# Reading a nanobody interface on a Bacillaceae sporulation protein

The target, a sporulation protein from Bacillaceae: MERVSKNLTFERDGLMDRTIGYLREIISNYTDQYPEAQEIYNKIKSGHFHSEEELVNKLSGKEARLLNHILPQEIKHAKEASDTERVTQLSEVYELILI

The starting nanobody: EVQLQASGGGLVQAGGSLRLSCAASGRTSSIGLMAWFRQAPGKEREFVTAIRWSDGSTSYTDSVKGRFTISRDNAKNTVYLEMNSLKPEDTAVYYCATVPSSFGGIIVREKWYDYWGQGTQVTVSS

Predicted starting complex, target first:
Amino acid sequence: MERVSKNLTFERDGLMDRTIGYLREIISNYTDQYPEAQEIYNKIKSGHFHSEEELVNKLSGKEARLLNHILPQEIKHAKEASDTERVTQLSEVYELILI
Amino acid sequence: EVQLQASGGGLVQAGGSLRLSCAASGRTSSIGLMAWFRQAPGKEREFVTAIRWSDGSTSYTDSVKGRFTISRDNAKNTVYLEMNSLKPEDTAVYYCATVPSSFGGIIVREKWYDYWGQGTQVTVSS
Repeated sequence: MERVSKNLTFERDGLMDRTIGYLREIISNYTDQYPEAQEIYNKIKSGHFHSEEELVNKLSGKEARLLNHILPQEIKHAKEASDTERVTQLSEVYELILI
Repeated sequence: EVQLQASGGGLVQAGGSLRLSCAASGRTSSIGLMAWFRQAPGKEREFVTAIRWSDGSTSYTDSVKGRFTISRDNAKNTVYLEMNSLKPEDTAVYYCATVPSSFGGIIVREKWYDYWGQGTQVTVSS
């Protein structure tokens, strides 16, 4: 019962819900300007992701580039607001885009 | 809409040097990142290095740091890869690739690069 994949999925289900919520809020501000923002929004609305890795692995190049553009700004804003959970969850997604 | 032409590969002894070139043509005003990837026999294609067109910032995979240098010539729409202290493990087909994005960090996943050149073979003998 201590297999890494199972433990990661169980412990991350609640955190993944929060990560999706943060991404949805952020992305919704860009859907009028960027078609790929709408694509990301639809993907997270209709999909079920058990991990941040699964989410990032399903991003297209245009979608990854948009998140690469906006996540640093949003992480900075969250740090300035002392929103440590938002910083943690968004930073984990951003790090996965860069590896 | 961007065409990439890689060249400069060849056979070299271990410890030797080579310089690869990648010339871009077509819609070159949209170049954001230019990258080199390589694929050794029986392995998946892997990131080697990239340069951001706007400010010249670079990223290197750990195995080539200190030995490889990427540079650009914006007037010629060309990037170069200077490879020094070559090892047999550097043997691969080297590909150049580009993507329009110039914001954020340098991305390293091959599926996120839009345009690819034909490869050029680099063979390092022991």

The site spans a helical stretch of the target, Glu53 to His69, and its tail, Tyr94 to Ile99. The binder meets it mainly with its CDR3 loop, where substitutions lie unless noted. Numbering is sequential along each chain, not an antibody scheme. All structures and binding outcomes here are computed, not measured.

## I107M and V108G

Binder Ile107 grazes target Arg65, Asn68 and Ile97, while Val108 rests on target Ile99. Is this candidate an improvement or a regression?

Prediction: An improvement, and it becomes the working design. Met107 packs against those three residues and target Ala64. Target Ile99 gains contact with framework Phe47 and a backbone hydrogen bond with binder Ile106. Flexible methionine may fit better while glycine makes room.

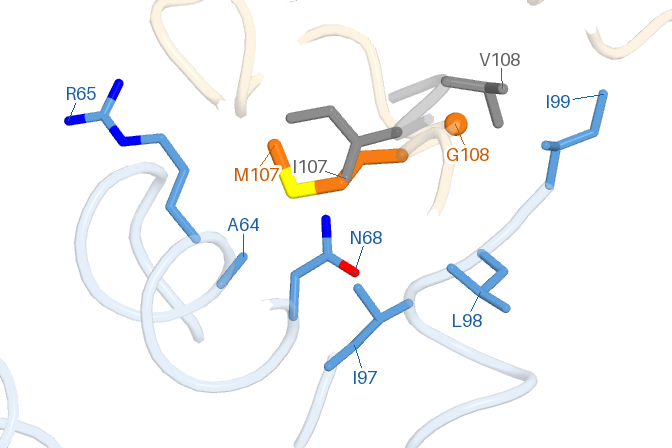
I107M and V108G, old side chains gray and new orange, with target Ala64, Arg65, Asn68 and Ile97 to Ile99 in blue. Each close-up shows one of several predicted models, with close polar atoms joined by dashes; the text follows the consensus of the predictions, so the two can differ.

## P100L, G108T and R109S

Pro100 packs on target Arg65, Gly108 skims the tail, and Arg109 hydrogen-bonds to target Asn57 and the Leu96 backbone. Does this candidate hold on more tightly?

Prediction: Seemingly not; its grip loosens greatly. Thr108 bonds to the target's Leu98 backbone, but Leu100 hardly reaches Arg65. Ser109, probably too short, loses both arginine bonds.

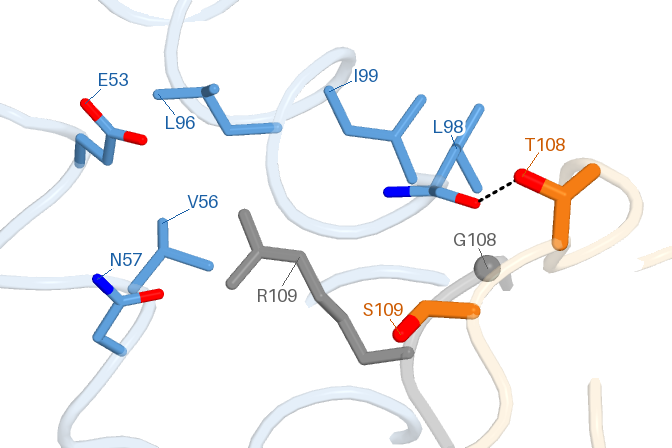
R109S and G108T near target Asn57, Leu96 and Leu98.

## F103Y, I106H and D114G

Phe103 touches target Asn68 and His69, Ile106 pairs backbones with target Ile99, and Asp114 forms a salt bridge with target Arg65. Weaker or stronger?

Prediction: Much weaker. No reliable pose emerges, so contacts cannot identify the cause.

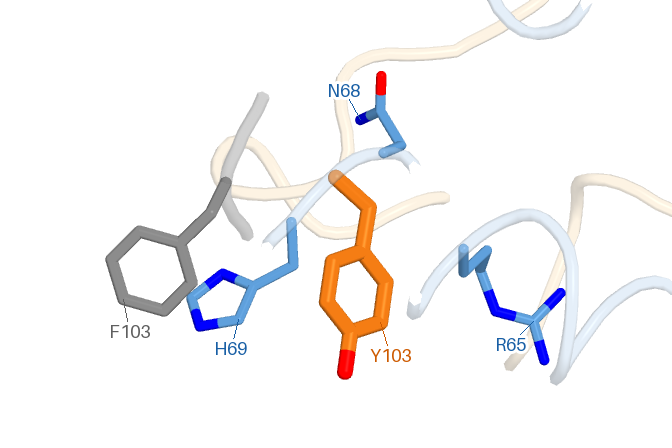
F103Y beside target Arg65, Asn68 and His69.

## S101N and I106T

Ser101 lies against target Arg65, and Ile106 bonds to target Ile99. Improvement or regression?

Prediction: A large regression, with the placement uncertain. Threonine keeps isoleucine's branching but may be too polar for the hydrophobic tail.

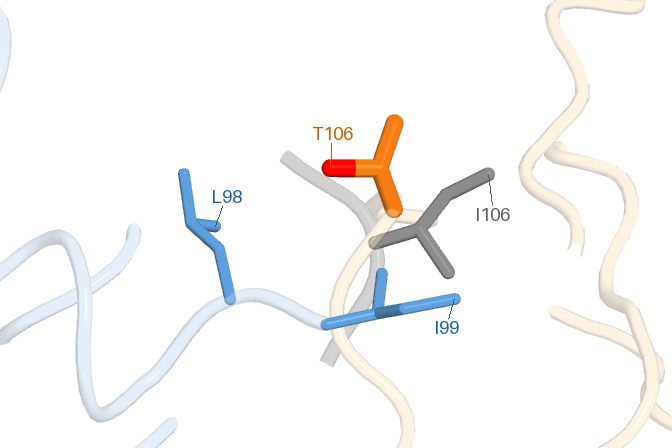
I106T overlaid on the earlier pose, near target Leu98 and Ile99.

## S59M and G105M

Ser59, in CDR2, contacts target Ile99, and the Gly105 backbone hydrogen-bonds to target Asn68 and Tyr94. Does the grip tighten?

Prediction: Seemingly not; it slackens sharply, leaving no dependable pose. A side chain at 105 may crowd that close backbone approach.

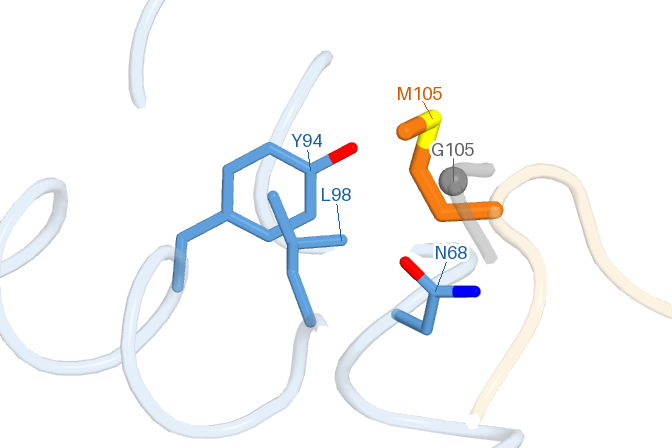
G105M among target Asn68, Tyr94 and Leu98.

## G105I and R109I

Gly105 bonds to target Asn68 and Tyr94, and Arg109 to target Asn57 and Leu96. Is the binder weaker or stronger with two isoleucines?

Prediction: Far weaker, with no trustworthy pose. Isoleucine restricts the backbone and lacks arginine's side-chain donors; either could matter.

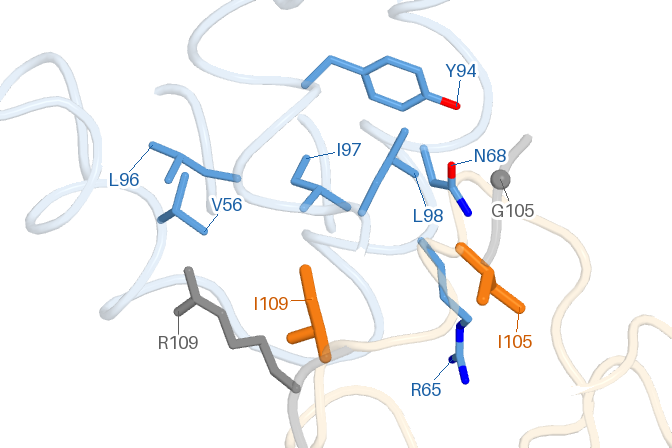
G105I and R109I overlaid on the earlier pose, near target Asn68, Tyr94 and Leu96.

## L33I, R52Q and V99I

Leu33 in CDR1 and Arg52 in CDR2 make no lasting target contact, while Val99 packs on target Arg65. Is this an improvement or a regression?

Prediction: An improvement, and all three carry forward. Binder Ile99 still packs on Arg65, and Ser102 gains a hydrogen bond to target Asn68, though Phe103 leaves target His69. Ile33 and Gln52 stay clear of the target. The loop may settle differently, but no single substitution can be credited.

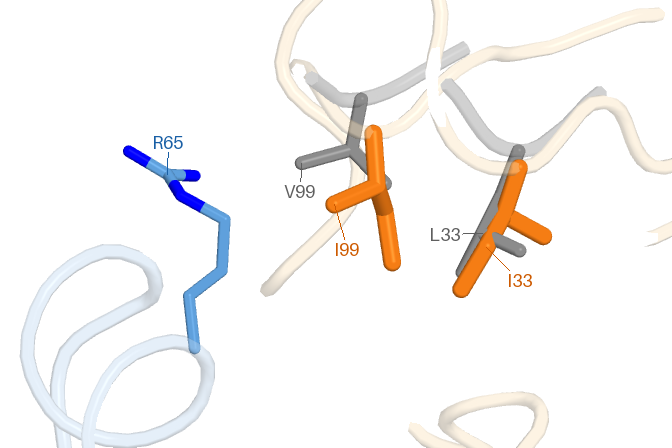
V99I and L33I, with target Arg65.

## S59M and D114E

Ser59 now only brushes target Ile99, and Asp114 pairs with target Arg65. Does this candidate hold tighter?

Prediction: Seemingly not; its grip loosens. Glu114 keeps the salt bridge and Met59 finds no regular partner. Binder Phe47 and Ile106 both lose target Ile99, which may explain the decline.

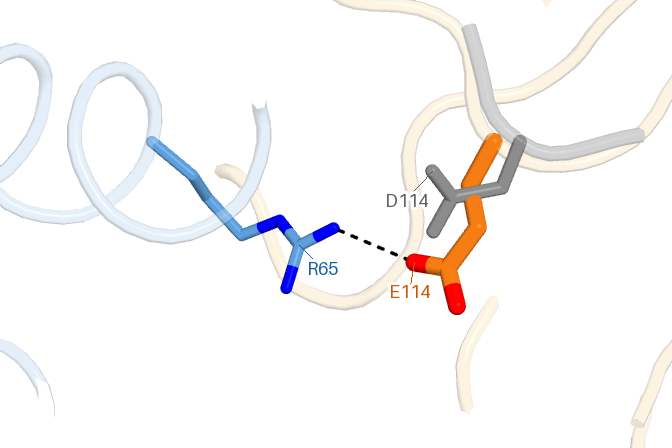
D114E beside target Arg65.

## I99P, S102I and I106L

Binder Ile99 packs on target Arg65, Ser102 bonds to target Asn68, and Ile106 both packs on and bonds to target Ile99. Weaker or stronger?

Prediction: Much weaker, without a settled pose. Proline may distort the loop's base, and Ile102 has no hydroxyl to offer.

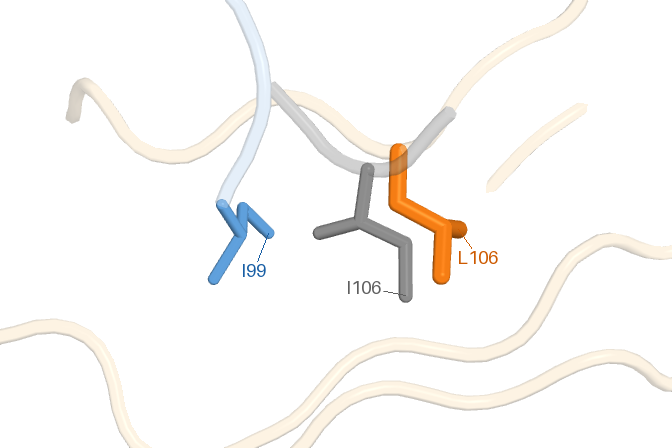
I106L beside target Ile99.

## G105D, M107D and R109D

Gly105 bonds to target Asn68 and Tyr94, Met107 nestles between helix and tail, and Arg109 reaches target Asn57 and Leu96. Do three aspartates bring improvement or regression?

Prediction: A severe regression, with no credible pose. Burying charge is probably costly, and aspartate cannot replace arginine as a donor.

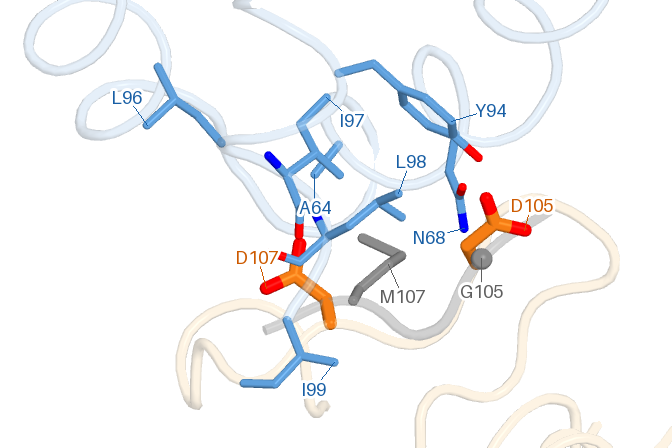
M107D and G105D overlaid on the earlier pose, near target Ala64, Asn68, Tyr94 and Ile97.

## F103Y, I106L and R109K

Phe103 bonds through its backbone to target Asn68, Ile106 holds target Ile99, and Arg109 links target Asn57 and Leu96. Do these conservative substitutions tighten the hold?

Prediction: Seemingly not; it loosens drastically. Leu106 keeps its contacts, but Tyr103 disengages and Lys109 retains only Asn57. Lysine's single amine may not span two partners as arginine's guanidinium does.

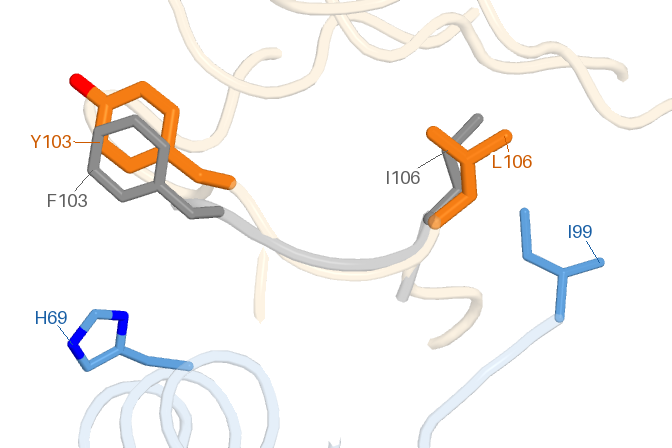
I106L and F103Y with target His69 and Ile99.

## G104H, K111I and W112I

Gly104 skims target Asn68 and Tyr94, and Lys111 bonds to the target's Asn57 backbone. Trp112 covers target Val56, Gly61, Ala64 and Ile97 and bonds to the Leu59 backbone. Weaker or stronger?

Prediction: Far weaker, and the placement is unresolved. Isoleucine offers neither tryptophan's broad face nor its ring NH, a plausible contributor.

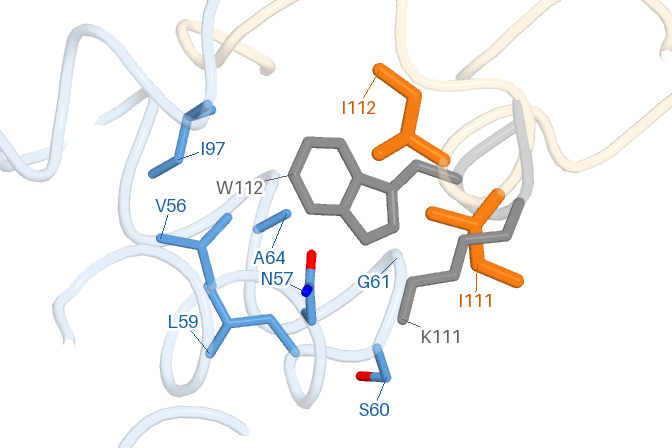
W112I and K111I overlaid on the earlier pose, near target Val56, Asn57, Gly61 and Ala64.

## Q52R, P100I and G108D

Gln52 has no regular target partner, Pro100 rests on target Arg65, and Gly108 pairs backbones with target Ile97. Improvement or regression?

Prediction: A large regression, lacking a reliable pose. Losing proline may relax the loop, and aspartate may suit the hydrophobic tail poorly.

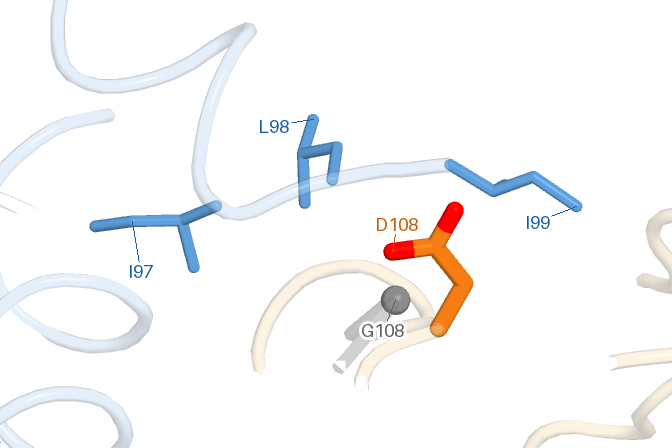
G108D beside target Ile97, Leu98 and Ile99.

## Q52R, S102A and G108L

Gln52 stands clear of the target, Ser102 bonds to target Asn68, and Gly108 to target Ile97. Is the grip any tighter?

Prediction: Seemingly not; it weakens. Ala102 loses its bond. Leu108 bonds to target Leu98 instead and packs on target Ile99, which Phe47 and Ile106 give up. A side chain here may shift the tail, although a similar shift accompanies S59M with D114E.

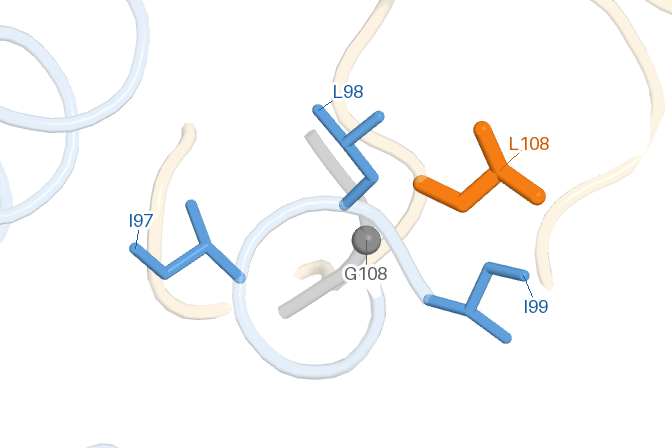
G108L against target Ile97, Leu98 and Ile99.

## F103S and D114S

The Phe103 backbone bonds to target Asn68, and Asp114 forms its salt bridge with target Arg65. Weaker or stronger with two serines?

Prediction: Neither; it performs on par, and the working design stays. Ser103 keeps the backbone bond and adds a hydrogen bond to target His69, while Ser114 scarcely meets Arg65. Either the salt bridge matters little or the new bond offsets its loss.

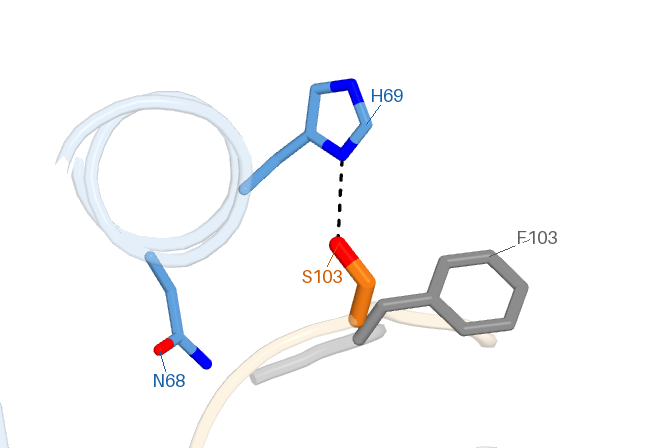
F103S beside target Asn68 and His69.

## S101W and I106W

Ser101 now grazes target Arg65, and Ile106 holds target Ile99. Are two tryptophans an improvement or a regression?

Prediction: A steep regression, with no convincing pose. The rings may be too bulky, though every replacement tried at 106, whatever its size, comes in a much poorer candidate.

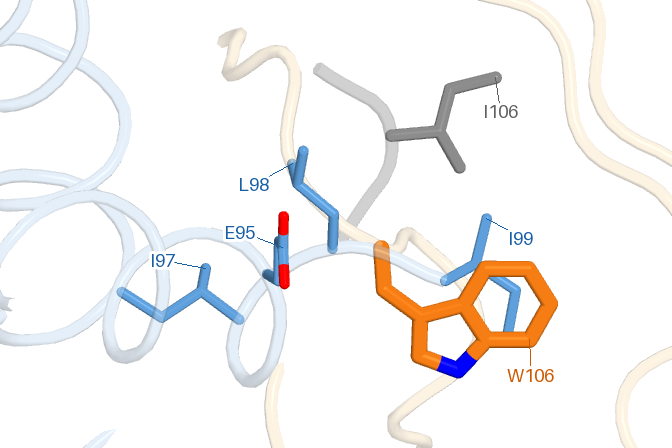
I106W overlaid on the earlier pose, near target Ile97, Leu98 and Ile99.

## G104Q and W112Y

Gly104 lightly touches target Asn68 and Tyr94, while Trp112 spans target Val56, Gly61, Ala64 and Ile97 and bonds to Leu59. Does this candidate hold on more tightly?

Prediction: Seemingly not; its grip loosens greatly. The Gln104 backbone bonds to Asn68, but Ser102 and Gly105 stop doing so. Tyr112 finds new hydrogen bonds yet loses Leu59 and the packing on Val56 and Ile97, suggesting its ring covers too little.

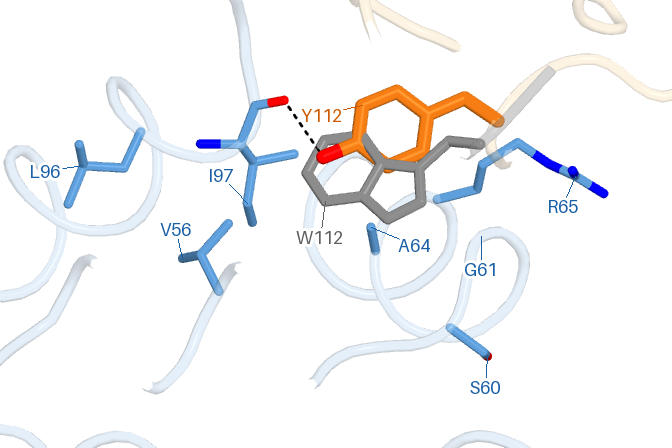
W112Y near target Val56, Gly61, Ala64 and Ile97.

## What this target wants

The best design combines L33I, R52Q, V99I, I107M and V108G. It has a confidently modelled interface and is predicted to bind far better than the start.

Its sequence: EVQLQASGGGLVQAGGSLRLSCAASGRTSSIGIMAWFRQAPGKEREFVTAIQWSDGSTSYTDSVKGRFTISRDNAKNTVYLEMNSLKPEDTAVYYCATIPSSFGGIMGREKWYDYWGQGTQVTVSS

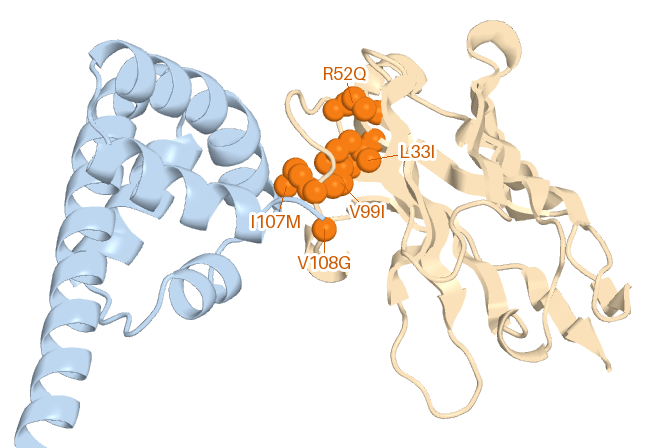
The final complex, target pale blue and binder pale orange, with side chains changed from the start as orange spheres.

Because substitutions come in groups, each position's preference is an inference. The predictions favor broad packing from binder Trp112 across target Val56, Gly61, Ala64 and Ile97, with flexible, hydrophobic Met107 between helix and tail. Along the tail they favor Ile106 and Phe47 against target Ile99, glycine at 108 for backbone pairing, and Arg109 donating to target Asn57 and Leu96.

Around target Asn68, they favor glycines at 104 and 105 and a small hydroxyl at 102. Binder Ile99 and Pro100 supply packing on target Arg65, while 103 and 114 tolerate serine together. The predictions argue against side chains on those glycines, acidic residues beside the tail, a smaller side chain at 112, and even conservative replacements at 106 and 109.